# Reshaping a minibinder's interface with LUCI_0840

The surface covered by this binder lies on LUCI_0840, a UPF0102 protein from Bacillota. It comprises one face of a helix, the exposed edge of a neighbouring strand, the loop joining them and the target's C-terminal tail.

Target sequence: MNRSALGDVGEAAAAQFLSDAGYRILQRKYRTKTGEIDIIALDKRVLVFIEVKARRSTRYGTPSEAVDYYKQRKIINTALCYLNQTHNPQAEIRFDVVEVYLDPFNKGKCNHIINAFGD

Starting binder, 67 residues: MVFVVVGVLGRSPTGLRAFLVEVEVRSARDPEEVERARREAERRIEEIARERRLRPRRIVRAAIREV

Co-folded model of the target and the binder:
């Protein structure tokens, strides 16, 4: 297994979790020269930019790890690029984290941290 | 034609509210032009935040966009 496979499984699990919770998935793996956003979704009228953290931890429910300051700025800049490219000069936005804990049977449990950063 | 895009993040009940301001620059390769444009964009964003009664949380310098 390599990091690409783990990340892909985690991202797919997070996308399914968000879809099941009523979010509309708009885009995955949005990339610019300045950064990447794993999932962009719509929660009613709020445009949500999601960082996915996938782990093969045997400890379900491990406390969330903060997104470091450097990565937060990259995600925020990339989100503003998305708003510009999609012609949304003003928007209600939110930055979330979804932690995905993969058990030995490849089932992912998700911990959704709403408003994880940006505030 | 080249633009500097600057965003403002303010508080809302559901998270953040973003506003984008575009400022035209003569050249994206001239650091003084880019910095002037960013300062102008930040000033305009502060005015918008005041008019809309938002508390600016973070003024984020966005990417340069060419048209």
């Amino acid at each position: 297994m390599n990091r690409s496979a783990l990340g892909d499984v985690g991202e797919a699990a997070a996308a399914q979790f968000l879809s099941d919770a009523g979010y509309r998935i708009l885009q995955r793996k949005y990339r610019t020269k300045t950064g990447e956003i794993d999932i962009i979704a719509l929660d009613k009228r709020v445009l949500v930019f999601i960082e996915v953290k996938a782990r093969r931890s045997t400890r379900y429910g491990t406390p969330s790890e903060a997104v470091d300051y450097y990565k937060q700025r990259k995600i925020i800049n990339t989100a503003l690029c998305y708003l510009n490219q999609t012609h949304n000069p003003q928007a209600e936005i939110r930055f979330d984290v979804v932690e995905v804990y993969l058990d030995p049977f490849n089932k992912g449990k998700c911990n959704h941290i709403i408003n994880a950063f940006g505030d | 034609m080249v633009f500097v895009v600057v965003g403002v993040l303010g508080r809302s009940p559901t998270g953040l509210r973003a506003f984008l301001v575009e400022v035209e620059v003569r050249s994206a390769r001239d650091p003084e032009e880019v910095e002037r444009a960013r300062r102008e964009a930040e000033r305009r964003i502060e005015e918008i935040a005041r008019e809309r009664r938002l508390r600016p949380r973070r003024i984020v310098r966005a990417a340069i966009r060419e048209v």

All structures and rankings here were computed predictions, and none was measured in a laboratory. Each step was compared with the reference, the best design up to that point, and its mutations were kept only if it ranked better.

At the start, the binder's second strand ran along the target's edge, with Leu16, Ala18 and Leu20 making backbone hydrogen bonds to target Ile93, Ala91 and Pro89, respectively. Binder Val60 and Ala62 lay against Leu80 of the target helix.

## The strand edge and the helix face

Step 1 put tryptophan in place of Gly15 and threonine in place of Arg17, both in the second strand. The glycine had grazed target Ile93, while the arginine had formed a salt bridge with target Glu92. The variant ranked worse and could not be placed reliably on the target. Added bulk or the lost charge pair may have been responsible, but the step did not separate them.

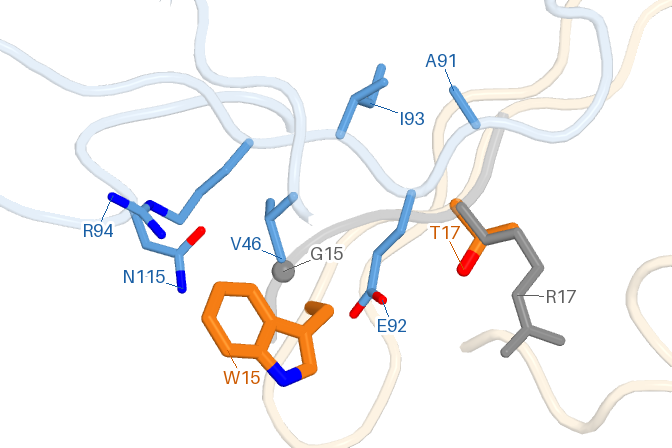
Tryptophan in place of Gly15 and threonine in place of Arg17, with old side chains gray, new ones orange and target residues, including Glu92 and Ile93, blue. These views use one predicted model apiece and draw its polar contacts as dashes; a bond that most other predictions lack is treated as absent in the text.

Step 2 changed a binder loop, with leucine in place of Ala62 and glutamate in place of Ala63. The first alanine had rested on target Leu80, and the second had brushed target Cys81. This pair ranked far better and became the reference. Leu62 reached target Asn77 as well as Leu80, Glu63 found no consistent partner, and binder Glu22 gained a hydrogen bond to target Asn84. Fuller coverage of the helix by leucine was a plausible reason, although neither mutation was made alone.

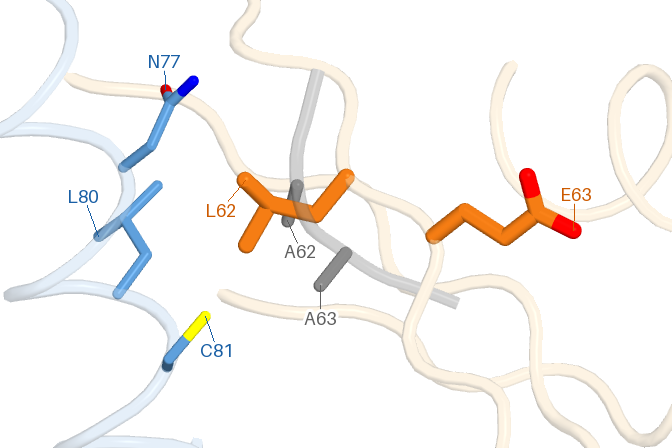
Leucine in place of Ala62 and glutamate in place of Ala63, beside target Asn77, Leu80 and Cys81.

Step 3 tried tyrosine in place of Phe19, a second-strand residue lying against target Gln90. It ranked better, and the tyrosine was carried forward. The ring still met Gln90, while binder Arg17 gained contact with target Ala91 and binder Leu62 with target Cys81. The added hydroxyl showed no hydrogen bond to the target, so the benefit may have come from a subtle change in seating.

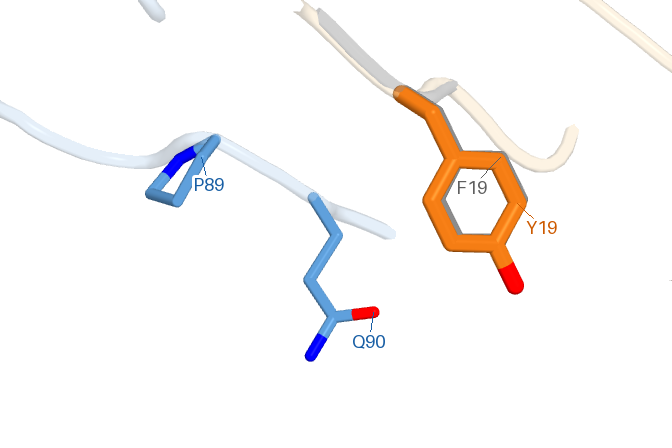
Tyrosine in place of Phe19, beside target Pro89 and Gln90.

## The connecting loop and the tail

Step 4 placed threonine at the second strand's Leu20, which had nestled among target Leu80, Leu83, Asn84 and Pro89. The result ranked worse. Threonine kept the backbone pairing with Pro89 and added another hydrogen bond there, but lost the side-chain packing. An extra polar bond apparently could not replace leucine's fit in this largely nonpolar corner.

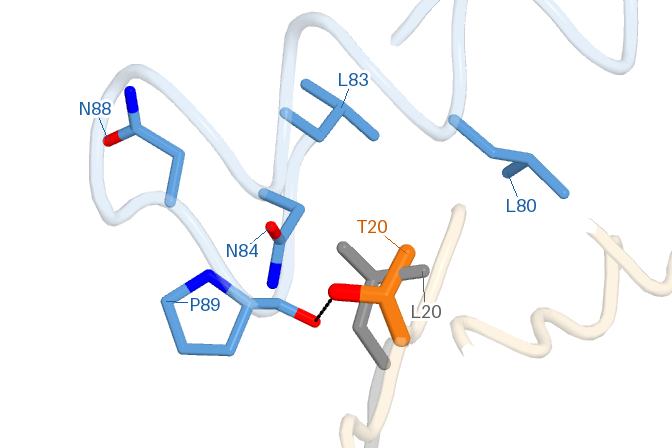
Threonine in place of Leu20, among target Leu80, Leu83, Asn84 and Pro89.

Step 5 introduced tyrosine in place of Leu16, whose side chain had touched target Phe95 and Gly118. The ranking was essentially unchanged, so leucine stayed. Tyrosine preserved those contacts and added hydrogen bonds to target Asp119, while binder Thr14 and Arg17 lost some of their contacts. The gains and losses may have cancelled.

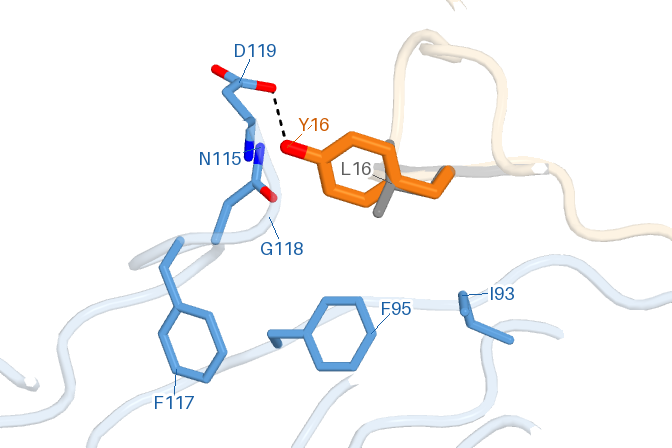
Tyrosine in place of Leu16, near target Ile93, Phe95, Gly118 and Asp119.

In step 6, alanine took the place of Arg58, a third-strand residue hydrogen-bonded to the backbone of target Gly118. This design ranked worse. Alanine made no lasting contact, suggesting that arginine's long reach had provided a useful tether.

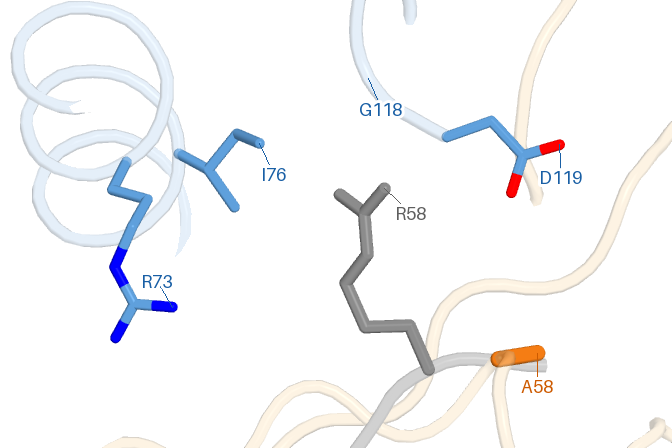
Alanine in place of Arg58, with target Arg73, Ile76, Gly118 and Asp119.

Step 7 combined serine in place of Leu16 with phenylalanine in place of Arg58. Both old residues had contacted target Gly118, and the leucine had also met Phe95. The combination ranked far worse. Serine retained only the backbone bond to target Ile93, and phenylalanine found no stable partner. Losing nonpolar packing and the tether together probably loosened this end of the interface.

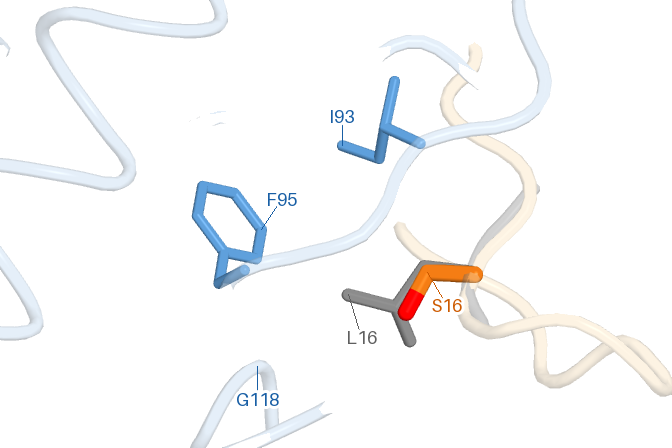
Serine in place of Leu16, beside target Ile93, Phe95 and Gly118.

## Around target Glu92 and across to the helix

Step 8 put histidine in place of Ser12, a first-strand residue hydrogen-bonded to target Glu92. The variant ranked about level with the reference and was not kept. Both position 12 and binder Thr14 lost their bonds to Glu92, while binder Leu9 settled onto target Ile76 and Ile93. The serine's bond seemed dispensable, perhaps because packing elsewhere compensated.

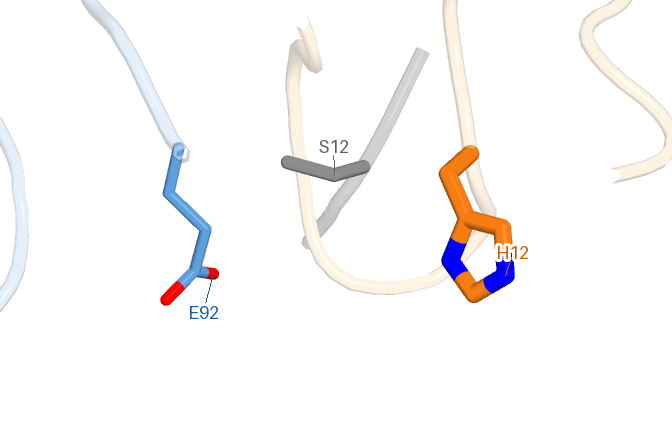
Histidine in place of Ser12, beside target Glu92.

Step 9 paired aspartate in place of Arg17 with alanine in place of Arg58. Arg17 had lain along target Gln90, Ala91 and Glu92, and Arg58 had held the target's tail. Together the mutations ranked far worse. Both new side chains made only glancing contact. Since Ala58 alone had cost less, aspartate probably added to the damage by replacing a salt bridge with a like charge near Glu92.

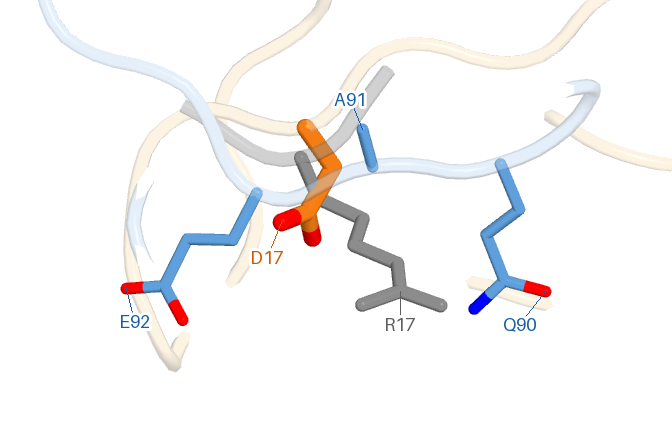
Aspartate in place of Arg17, along target Gln90, Ala91 and Glu92.

Step 10 tested glutamate in place of Leu62, which had covered target Asn77, Leu80 and Cys81. It ranked worse. Glutamate merely skimmed those residues, consistent with a charged group being poorly suited to the nonpolar patch around Leu80.

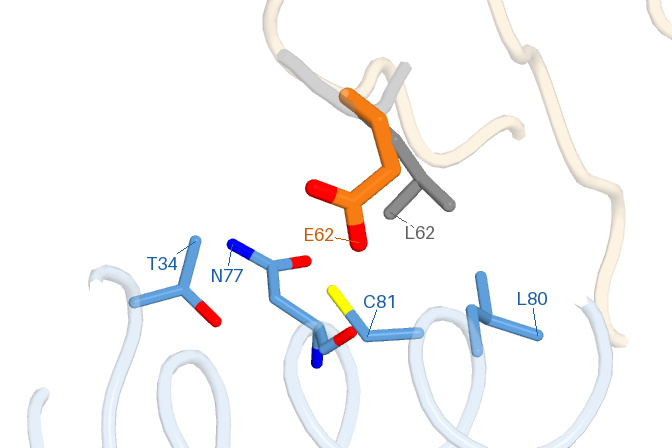
Glutamate in place of Leu62, near target Thr34, Asn77, Leu80 and Cys81.

## The middle of the paired strand

Step 11 set glutamate in place of Ala18, which had paired with the backbone of target Ala91 and tucked its methyl group against Ile93. This single mutation ranked far worse, leaving no dependable model of the complex. A longer, charged side chain probably could not be accommodated between the target's strand and helix.

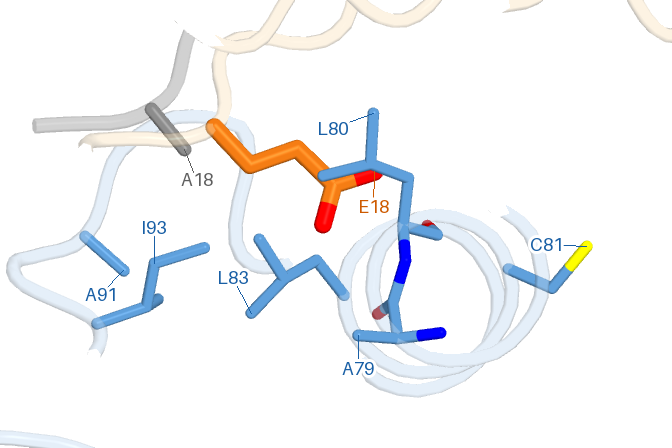
Glutamate in place of Ala18, overlaid on the earlier design's pose near target Leu80, Leu83, Ala91 and Ile93.

Step 12 brought proline in place of Arg17, the partner of target Glu92, and phenylalanine in place of Leu62, which had sat on the target helix. The design ranked far worse, and its position on the target was uncertain. Proline lacks a backbone amide hydrogen and often disrupts strands, making it a likely culprit, though the bulky ring may also have contributed.

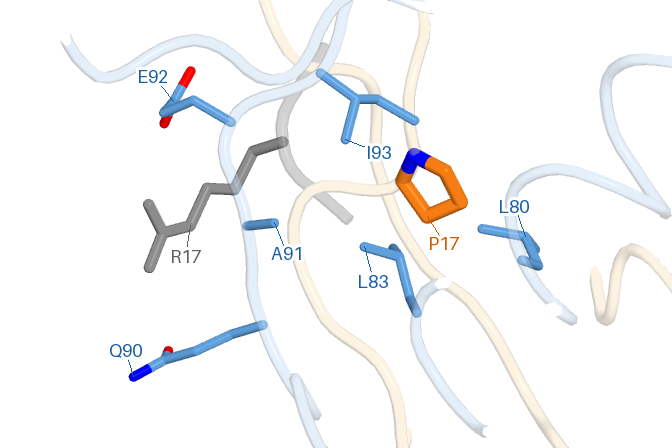
Proline in place of Arg17, overlaid on the earlier design's pose beside target Gln90, Ala91, Glu92 and Ile93.

## The binder's third strand and its neighbours

Step 13 put isoleucine in place of Arg57, a third-strand residue with no regular target contact. The variant ranked better and became the reference. Ile57 leaned against target Asp119, and binder Leu9 met target Ile76, Ile93 and Phe95, while binder Ser12 and Thr14 released target Glu92. The same rearrangement had appeared in steps 9 and 10, so it could not alone explain the gain. Isoleucine's own packing, or its preference for strands, may have helped.

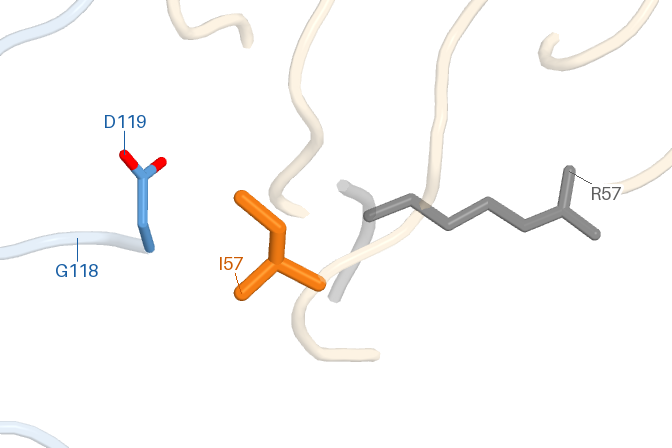
Isoleucine in place of Arg57 near target Gly118 and Asp119, with the old binder overlaid on the new pose.

Step 14 used histidine in place of Ala18, against target Ile93, and leucine in place of Val60, which had touched target Asn77 and Leu80. The pair ranked far worse, and no trustworthy arrangement of the complex emerged. Crowding at position 18 would agree with step 11, but the effect of Leu60 remained unresolved.

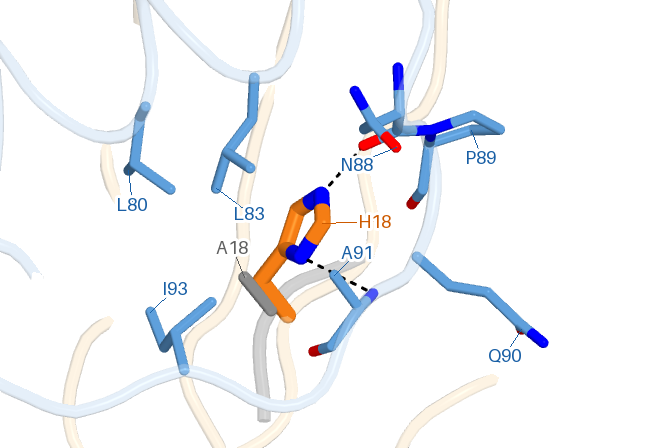
Histidine in place of Ala18, among target Leu80, Leu83, Ala91 and Ile93.

In step 15, asparagine took the place of Ile57, which had rested on target Asp119. That variant ranked far worse. Asparagine made no persistent contact, binder Leu9 lost its packing, and binder Ser12 and Thr14 returned to target Glu92. Like arginine, this polar residue seemed less suitable than isoleucine, although the contacts did not explain the size of the drop.

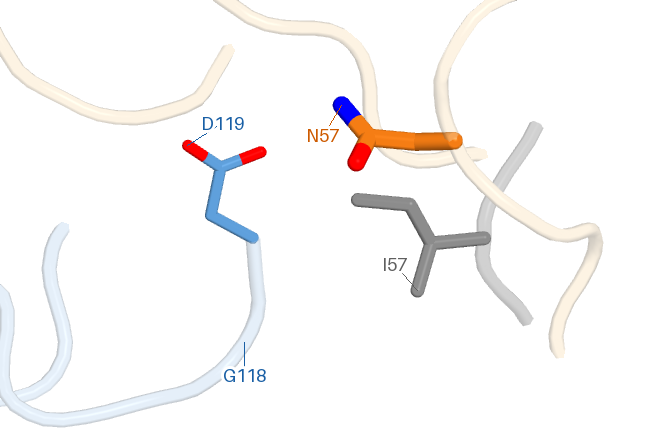
Asparagine in place of Ile57, beside target Gly118 and Asp119.

Step 16 joined lysine in place of Arg17 with serine in place of Leu62. In this reference, the arginine had only brushed the target's strand edge, whereas the leucine had covered target Leu80, Cys81 and Asn84. The result ranked far worse. Lysine formed a salt bridge with target Glu92, but serine lost the helix, and binder Glu63 lost its backbone bond to Asn84. Those losses probably outweighed the charge pair, though neither mutation was isolated.

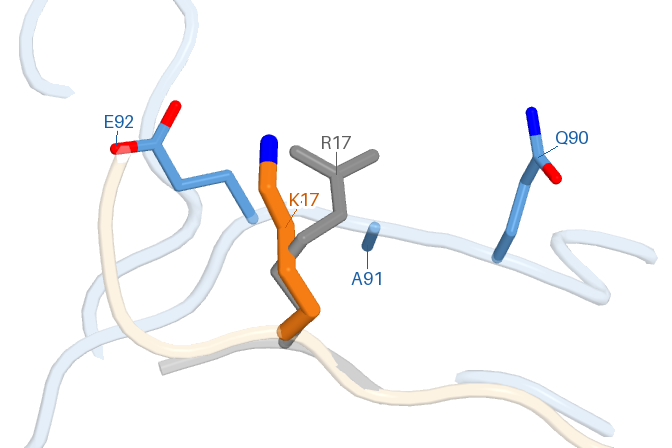
Lysine in place of Arg17, along target Gln90, Ala91 and Glu92.

## The whole interface

The best design came from step 13 and ranked far better than the start. It carried Tyr19, Ile57, Leu62 and Glu63, and its interface was predicted with confidence.

Final binder: MVFVVVGVLGRSPTGLRAYLVEVEVRSARDPEEVERARREAERRIEEIARERRLRPIRIVRLEIREV

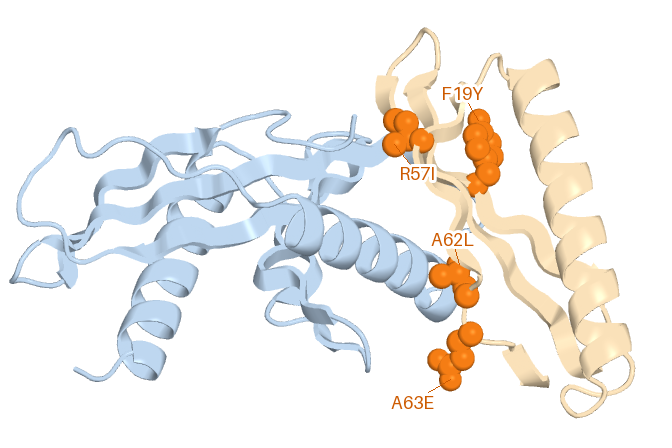
The final complex, with the target pale blue, the binder pale orange and side chains that differ from the start as orange spheres.

The predictions favored a binder strand paired with the target's edge, carrying leucine or tyrosine at 16, a small alanine at 18, tyrosine at 19 and leucine at 20. Against the target helix they favored leucine at 62, alongside the retained Val60. Near the tail they preferred isoleucine at 57 and arginine at 58, although in the final model that arginine met target Ile76 and Asn77 instead.

They disfavored polar replacements at binder positions 20, 57 and 62, a large or charged residue at 18, and shortening Arg58. Serine at 16 and aspartate or proline at 17 also looked unfavorable, though only in paired mutations. Across this surface, the predictions favored backbone pairing supported by well-fitted nonpolar side chains over extra hydrogen bonds or salt bridges gained at the expense of that packing.